# Tuning a minibinder against a Microgenomates phage-related protein

The surface this binder covers is a patch of beta strands with exposed valine, isoleucine and tyrosine side chains, bordered by loops, a helix end and a few charged residues. It belongs to a phage-related protein from the Microgenomates group, and the binder is a helical design of 68 residues.

Target sequence: MYKIVYYTSPSGKSPIKEFINRSEARLRRKIVRQIDYLEEFGLTVQNRYLRKLSGTPLWESRILGGDNTRIISVAVIEKTVVVLHIFKKKSNKTPPGDIKISLQRYKGLTKYT

Starting binder: SQDEADDAEIERNEAQLSPIQKRQFRHFRRFLRNNVRDGQLTEKHGRQLLKAYARRSAAEAARNRARQ

Predicted structure:
């Protein structure tokens, strides 16, 4: 089993928790199901729902079924996965702003590893 | 108790860190405390993670001193 933790801002708020809490019930259930998958299996096997973002330590989960939601995660020490960012994708294009946000959050936590 | 022993080890390792490492250690501790507050971690799991992070950081600090 892996431990799943959520990014928190310097003020101590979690944009992850806020996104989940504001999601419609159907989307929230899908997000929770994907987080449960990460808790059981971690960031270890790429498939149609989970892929490594090339050139980064980041992994992307895809929420299927028309919600266009992505979850960005990273592995850290001691079988721990940090959920860095959740966002809705507006197109099939790479979302450079969301990758940038995720990398900035990661560096703030692990720059010394 | 085991918790007291772990806290003592964490404190000992924190004391060995460089100033830059101490700042990052405080950020990481705050991050863990936020996740305990929010229910993502138990206090026990947060303590175990902080202990591992402190050990790793202290080992890095010792290697850096040995190179100097």
């Amino acid at each position: 089993m892996y431990k799943i933790v959520y990014y928190t801002s310097p003020s101590g708020k979690s944009p992850i928790k806020e996104f989940i809490n504001r999601s419609e019930a159907r989307l929230r259930r899908k997000i929770v199901r994907q987080i449960d998958y990460l808790e059981e299996f971690g960031l270890t096997v790429q498939n149609r729902y989970l892929r490594k973002l090339s050139g980064t330590p980041l992994w992307e989960s895809r929420i299927l079924g028309g919600d266009n939601t992505r979850i960005i995660s990273v592995a850290v020490i001691e079988k721990t996965v940090v959920v860095l960012h959740i966002f809705k994708k507006k197109s099939n294009k790479t979302p450079p702003g969301d990758i940038k946000i995720s990398l900035q959050r990661y560096k703030g936590l692990t720059k010394y590893t | 108790s085991q918790d007291e022993a772990d806290d003592a080890e964490i404190e000992r390792n924190e004391a060995q860190l460089s100033p830059i490492q101490k700042r990052q250690f405080r950020h990481f501790r705050r991050f863990l405390r936020n996740n305990v507050r929010d229910g993502q971690l138990t206090e026990k799991h947060g303590r175990q993670l902080l202990k591992a992070y402190a050990r790793r950081s202290a080992a890095e600090a010792a290697r850096n001193r040995a190179r100097q």

The structures and binding changes described here are all computed predictions, with nothing measured. Each trial alters the working design, meaning the best variant so far.

## Trial 1: A52M and R56F

Both changes sit in binder helix 3, where A52 rests against target E78 and R56 against target I77. With the starting design as the baseline, the pair sharply lowers predicted affinity. No reliable bound arrangement emerges, and the cost cannot be assigned to either the added bulk or the lost charge. Neither change is kept.

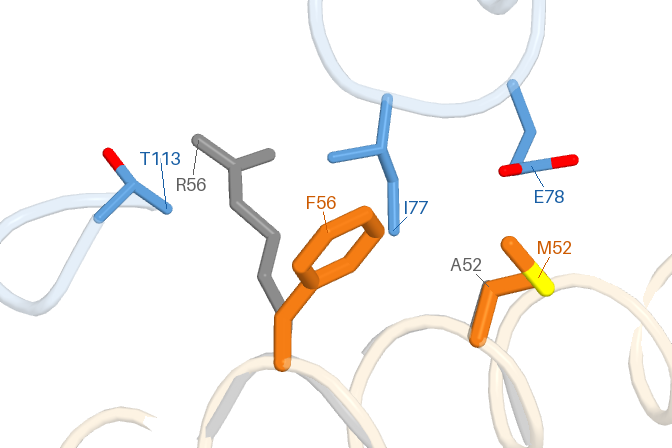
A52M and R56F are overlaid on the earlier pose near target I77, E78 and T113, with old side chains gray, new ones orange and target residues blue. Dashes in these pictures mark polar contacts in a single prediction; only those that persist from model to model count as bonds in the text.

## Trial 2: Q40V

Binder Q40, in the loop between helices 2 and 3, lies against target Y6. In this binder, Q40V greatly reduces predicted binding and is dropped. The variant cannot be placed with confidence. Valine is shorter and branches near the backbone, so it may lack the reach or distort the loop.

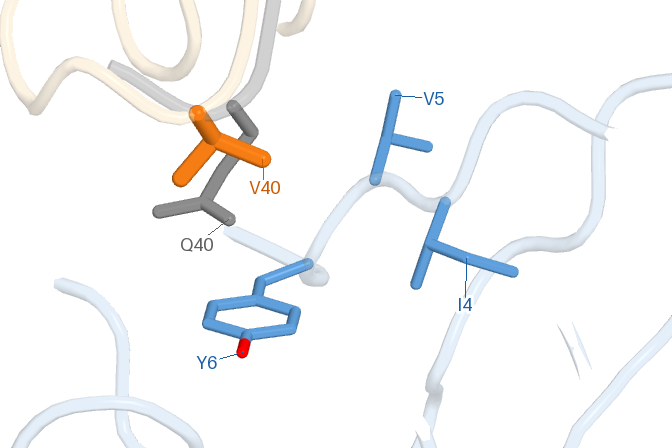
Q40V is shown with target I4, V5 and Y6.

## Trial 3: Q40Y and A52R

These changes replace the glutamine touching target Y6 and the alanine touching target E78. Judged against the working design, the variant's modelled hold is far looser, and both are discarded. Its placement is uncertain. Arginine near glutamate looks attractive on paper, but this pair cannot tell us what A52R does alone.

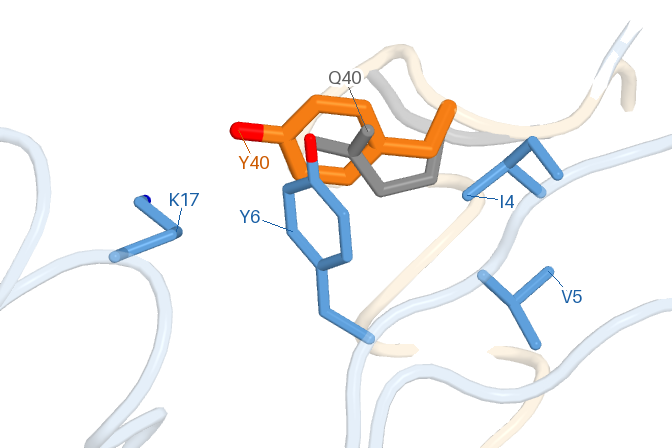
Q40Y is shown with target I4, V5, Y6 and K17.

## Trial 4: I20V and H45E

Binder I20 in helix 2 contacts target Y112, while H45 in helix 3 contacts target K3. The prediction for this pair is favorable, and both changes enter the working design.

V20 only grazes Y112, E45 stays against K3, and binder Q40 picks up target V5. A negative side chain beside a lysine is a plausible source of the gain, though this trial alone cannot separate the two changes.

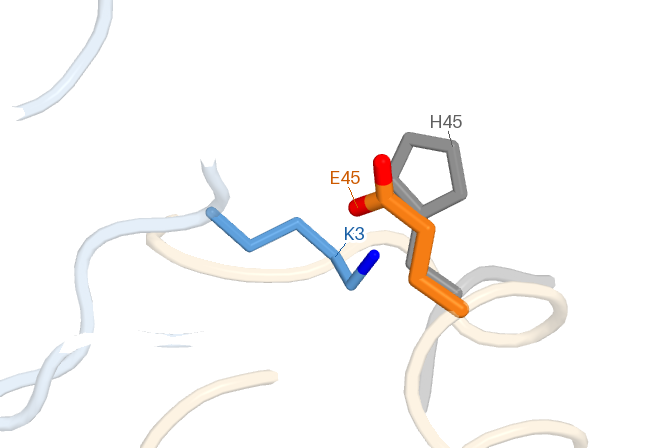
H45E is shown beside target K3.

## Trial 5: F28S

Binder F28 in helix 2 makes only glancing contact with target L109 and T110. Relative to the working design, F28S lowers computed affinity steeply, so phenylalanine stays. No dependable pose results, and the sparse original contacts do not explain so large a loss. The ring may help support the binder's own helices.

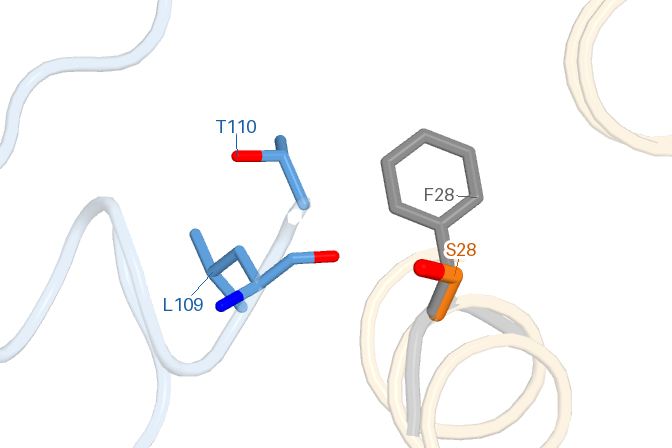
F28S is overlaid on the earlier pose near target L109 and T110.

## Trial 6: Y53F

Binder Y53 in helix 3 leans on target I77, and Y53F removes its hydroxyl. The change does not appreciably alter predicted binding and is not adopted. F53 still meets I77, and binder Q24 gains a hydrogen bond to the backbone of target L109. The ring appears sufficient for this contact.

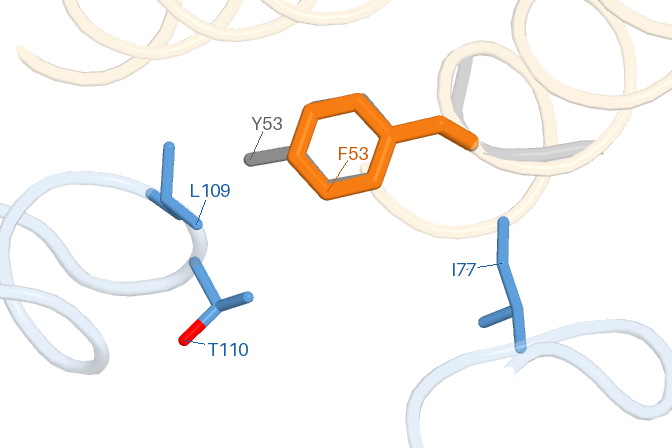
Y53F is shown with target I77, L109 and T110.

## Trial 7: V20I

V20I restores the starting residue where binder V20 just brushes target Y112. The modelled hold is neither firmer nor looser, so V20 remains. Isoleucine recovers fuller contact with Y112 to no evident benefit. Since this variant differs from the start only by H45E, it points to the glutamate as the useful change in trial 4.

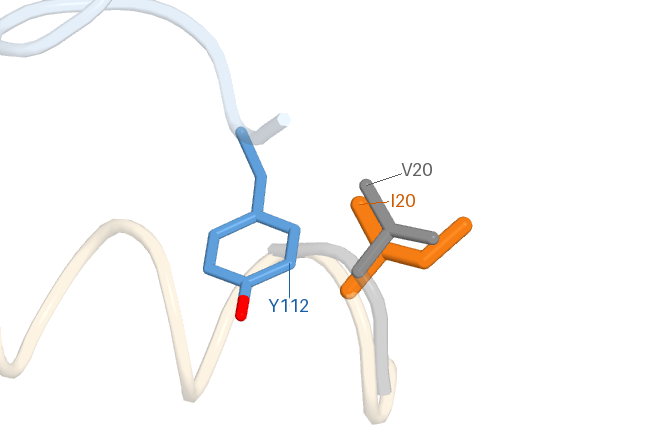
V20I is shown beside target Y112.

## Trial 8: Q40S

The binder's loop residue Q40 now touches both target V5 and Y6. Serine here is strongly unfavorable for predicted binding and is rejected. The complex has no well-defined arrangement. Valine and serine both fare badly alone, as does tyrosine in a pair, suggesting that the site needs glutamine's combination of length, flexibility and polarity.

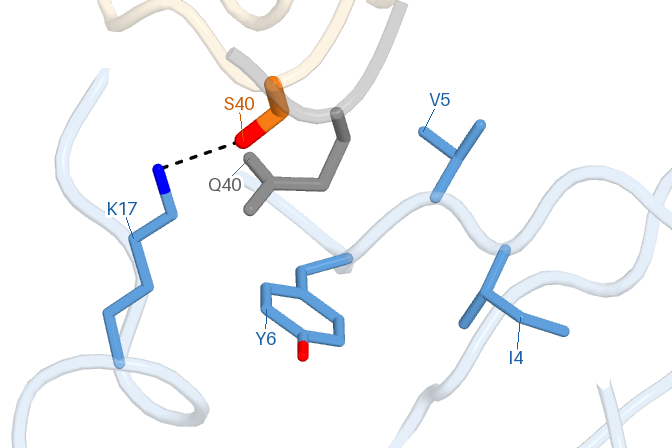
Q40S is shown with target I4, V5, Y6 and K17.

## Trial 9: N34S

Binder N34 in helix 2 sits against target T8 and hydrogen-bonds to it. Compared with the working design, N34S lowers expected affinity, so asparagine is retained.

Serine still touches T8 but loses the hydrogen bond, and binder R37 loses its bond to the backbone of target G12. Binder H27 gains a bond to the T8 backbone and contacts with target S9 and P10, apparently too little to compensate. Serine is probably too short to stand in for the amide.

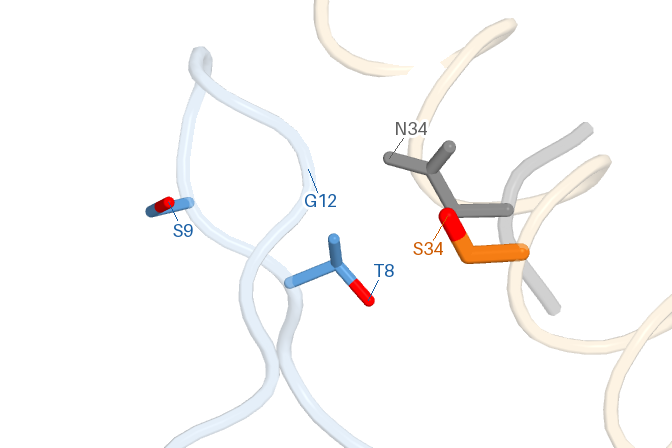
N34S is shown with target T8, S9 and G12.

## Trial 10: F31Y

Binder F31 in helix 2 nestles among target V5, Y7, V82 and L109. Adding a hydroxyl through F31Y greatly reduces predicted binding, and the change is dropped. There is no trustworthy pose to inspect, but this largely nonpolar site may offer the hydroxyl neither room nor a hydrogen-bond partner.

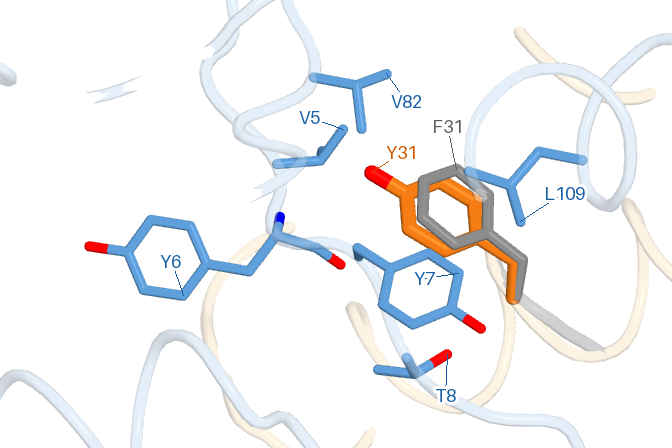
F31Y is overlaid on the earlier pose among target V5, Y7, V82 and L109.

## Trial 11: L49Q

Binder L49 in helix 3 lies across target I77, E78 and T80. The L49Q variant's computed hold is much looser than that of the working design, which stands. The binder's position is unresolved. A likely reason is that a polar amide gives up water here without replacing leucine's nonpolar packing.

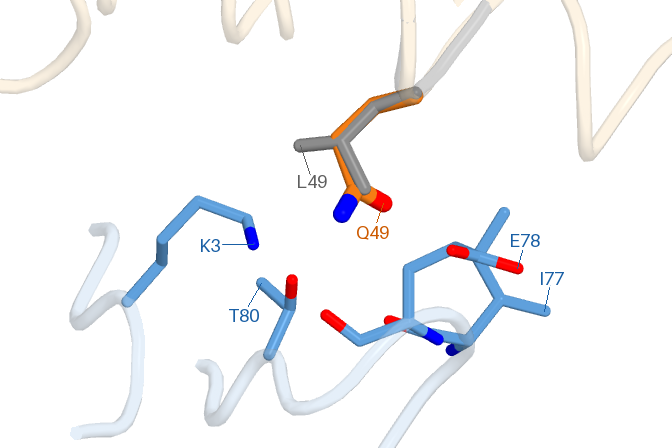
L49Q is overlaid on the earlier pose near target K3, I77, E78 and T80.

## Trial 12: F28N and F31N

Two helix 2 rings become small amides: F28, which skims target L109 and T110, and F31, which contacts target V5, Y7, V82 and L109. The prediction is strongly unfavorable, and neither change carries forward. No convincing complex forms in the model. Lost hydrophobic surface is a reasonable explanation, but given F28S, the change at position 28 might account for it alone.

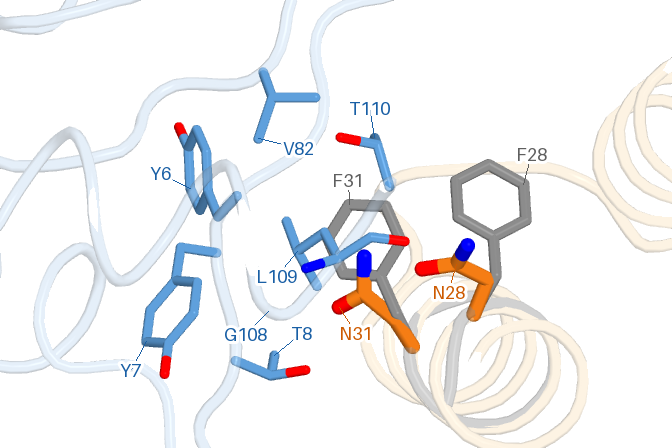
F28N and F31N are overlaid on the earlier pose near target Y7, T8, V82, L109 and T110.

## Trial 13: F31V

F31V puts a small nonpolar side chain in place of the ring that meets target V5, Y7, V82 and L109. With the working design as the baseline, it raises predicted affinity and is kept.

The binder shifts, and V31 touches target T8 instead. Binder H27 now reaches target Y7, while binder Q24 leaves target K111 and Y112 to contact L109 and hydrogen-bond to the K107 backbone. Binder R37 loses its bond to target G12. Valine probably helps by letting the helix settle differently, which the bulkier tyrosine would not allow.

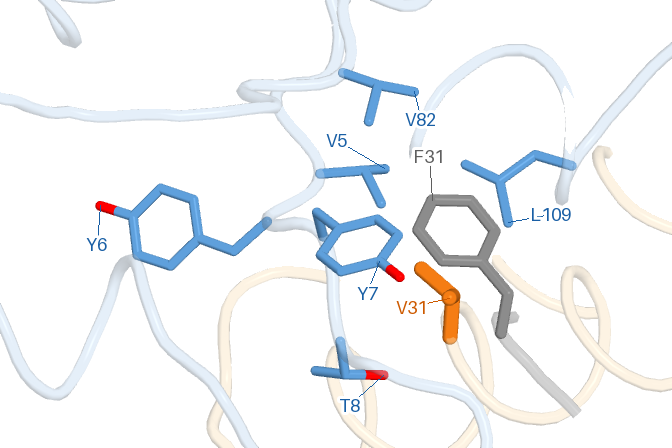
F31V is shown among target V5, Y7, T8, V82 and L109.

## Trial 14: R56K

Binder R56 in helix 3 rests on target I77, and R56K preserves its charge. Predicted binding is essentially unaltered, so arginine stays. Lysine trades the I77 contact for a hydrogen bond to the backbone of target V76, suggesting that either long, positive side chain can serve.

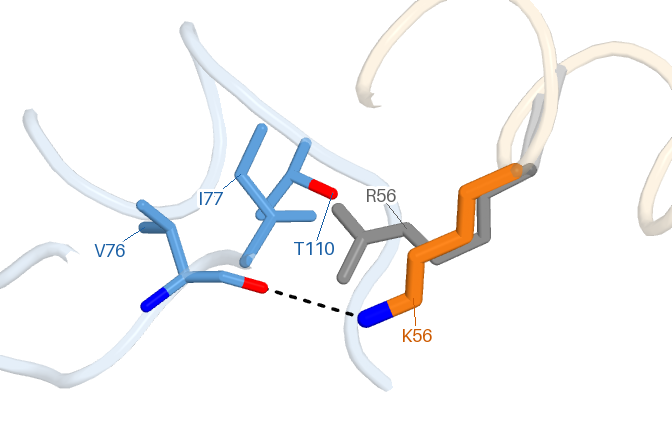
R56K is shown with target V76, I77 and T110.

## Trial 15: L49I

In the shifted pose, binder L49 touches target E78 and T80. The L49I variant's modelled hold is firmer, and it becomes the working design.

I49 contacts target K3 and T80, while binder L41 lets go of K3. Binder F28 and Y53 both gain contact with target V76, and R56 bonds to its backbone. Unlike glutamine, isoleucine keeps the position nonpolar, and its different branching may seat helix 3 more snugly.

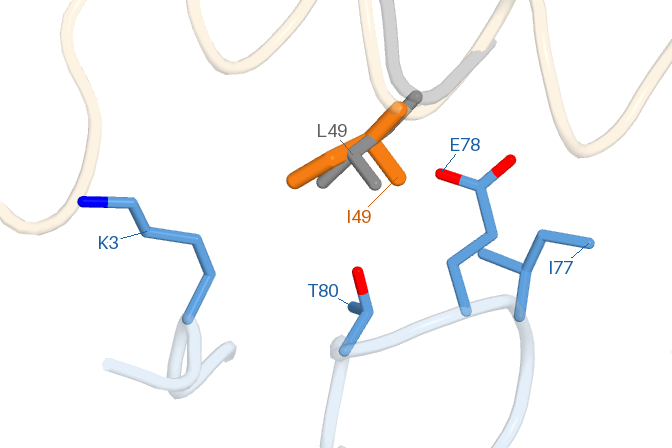
L49I is shown with target K3, I77, E78 and T80.

## Trial 16: Y53F

Binder Y53 now lies against target V76 and hydrogen-bonds to the backbone of target L109, so Y53F meets a new setting. It has no clear effect on predicted binding, and tyrosine is retained. F53 loses the hydrogen bond, keeps V76 and touches target T110. Again the ring seems to matter more than the hydroxyl.

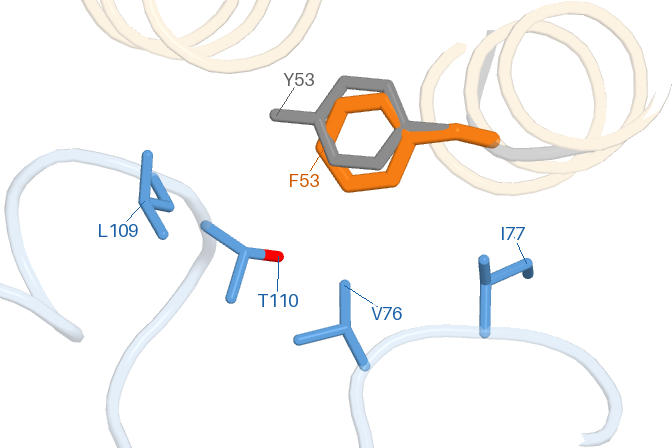
Y53F is shown with target V76, I77, L109 and T110.

## The resulting design

The best design overall carries I20V, F31V, H45E and L49I. Its predicted binding is far better than the start's, and its interface is modelled with confidence.

Final binder: SQDEADDAEIERNEAQLSPVQKRQFRHFRRVLRNNVRDGQLTEKEGRQILKAYARRSAAEAARNRARQ

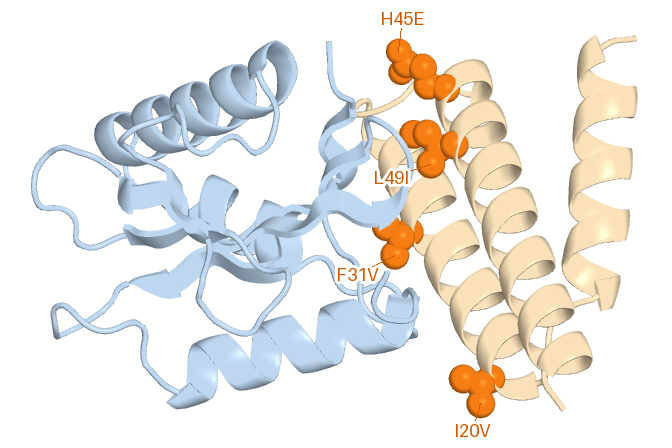
The whole final complex is shown with the target pale blue, the binder pale orange and side chains that differ from the start as orange spheres.

## What this target wants from a binder

Along binder helix 2, the predictions favor phenylalanine at 28, a small nonpolar valine at 31, and asparagine at 34 to bond with target T8. Binder Q24, H27, R30 and N35 add modelled hydrogen bonds to the target backbone, and D38 pairs with target K17, though none of these is varied. Position 20 accepts valine or isoleucine.

In the loop and helix 3, they favor glutamine at 40 against target Y6, glutamate at 45, which forms a salt bridge with target K3 in the final model, and isoleucine at 49. Near target V76 and I77, tyrosine or phenylalanine serves at 53, and arginine or lysine at 56.

The predictions argue against small polar residues at 28, tyrosine at 31, serine at 34, shorter side chains at 40 and glutamine at 49. Larger residues at 52 appear only in unfavorable pairs, so alanine is the cautious choice there.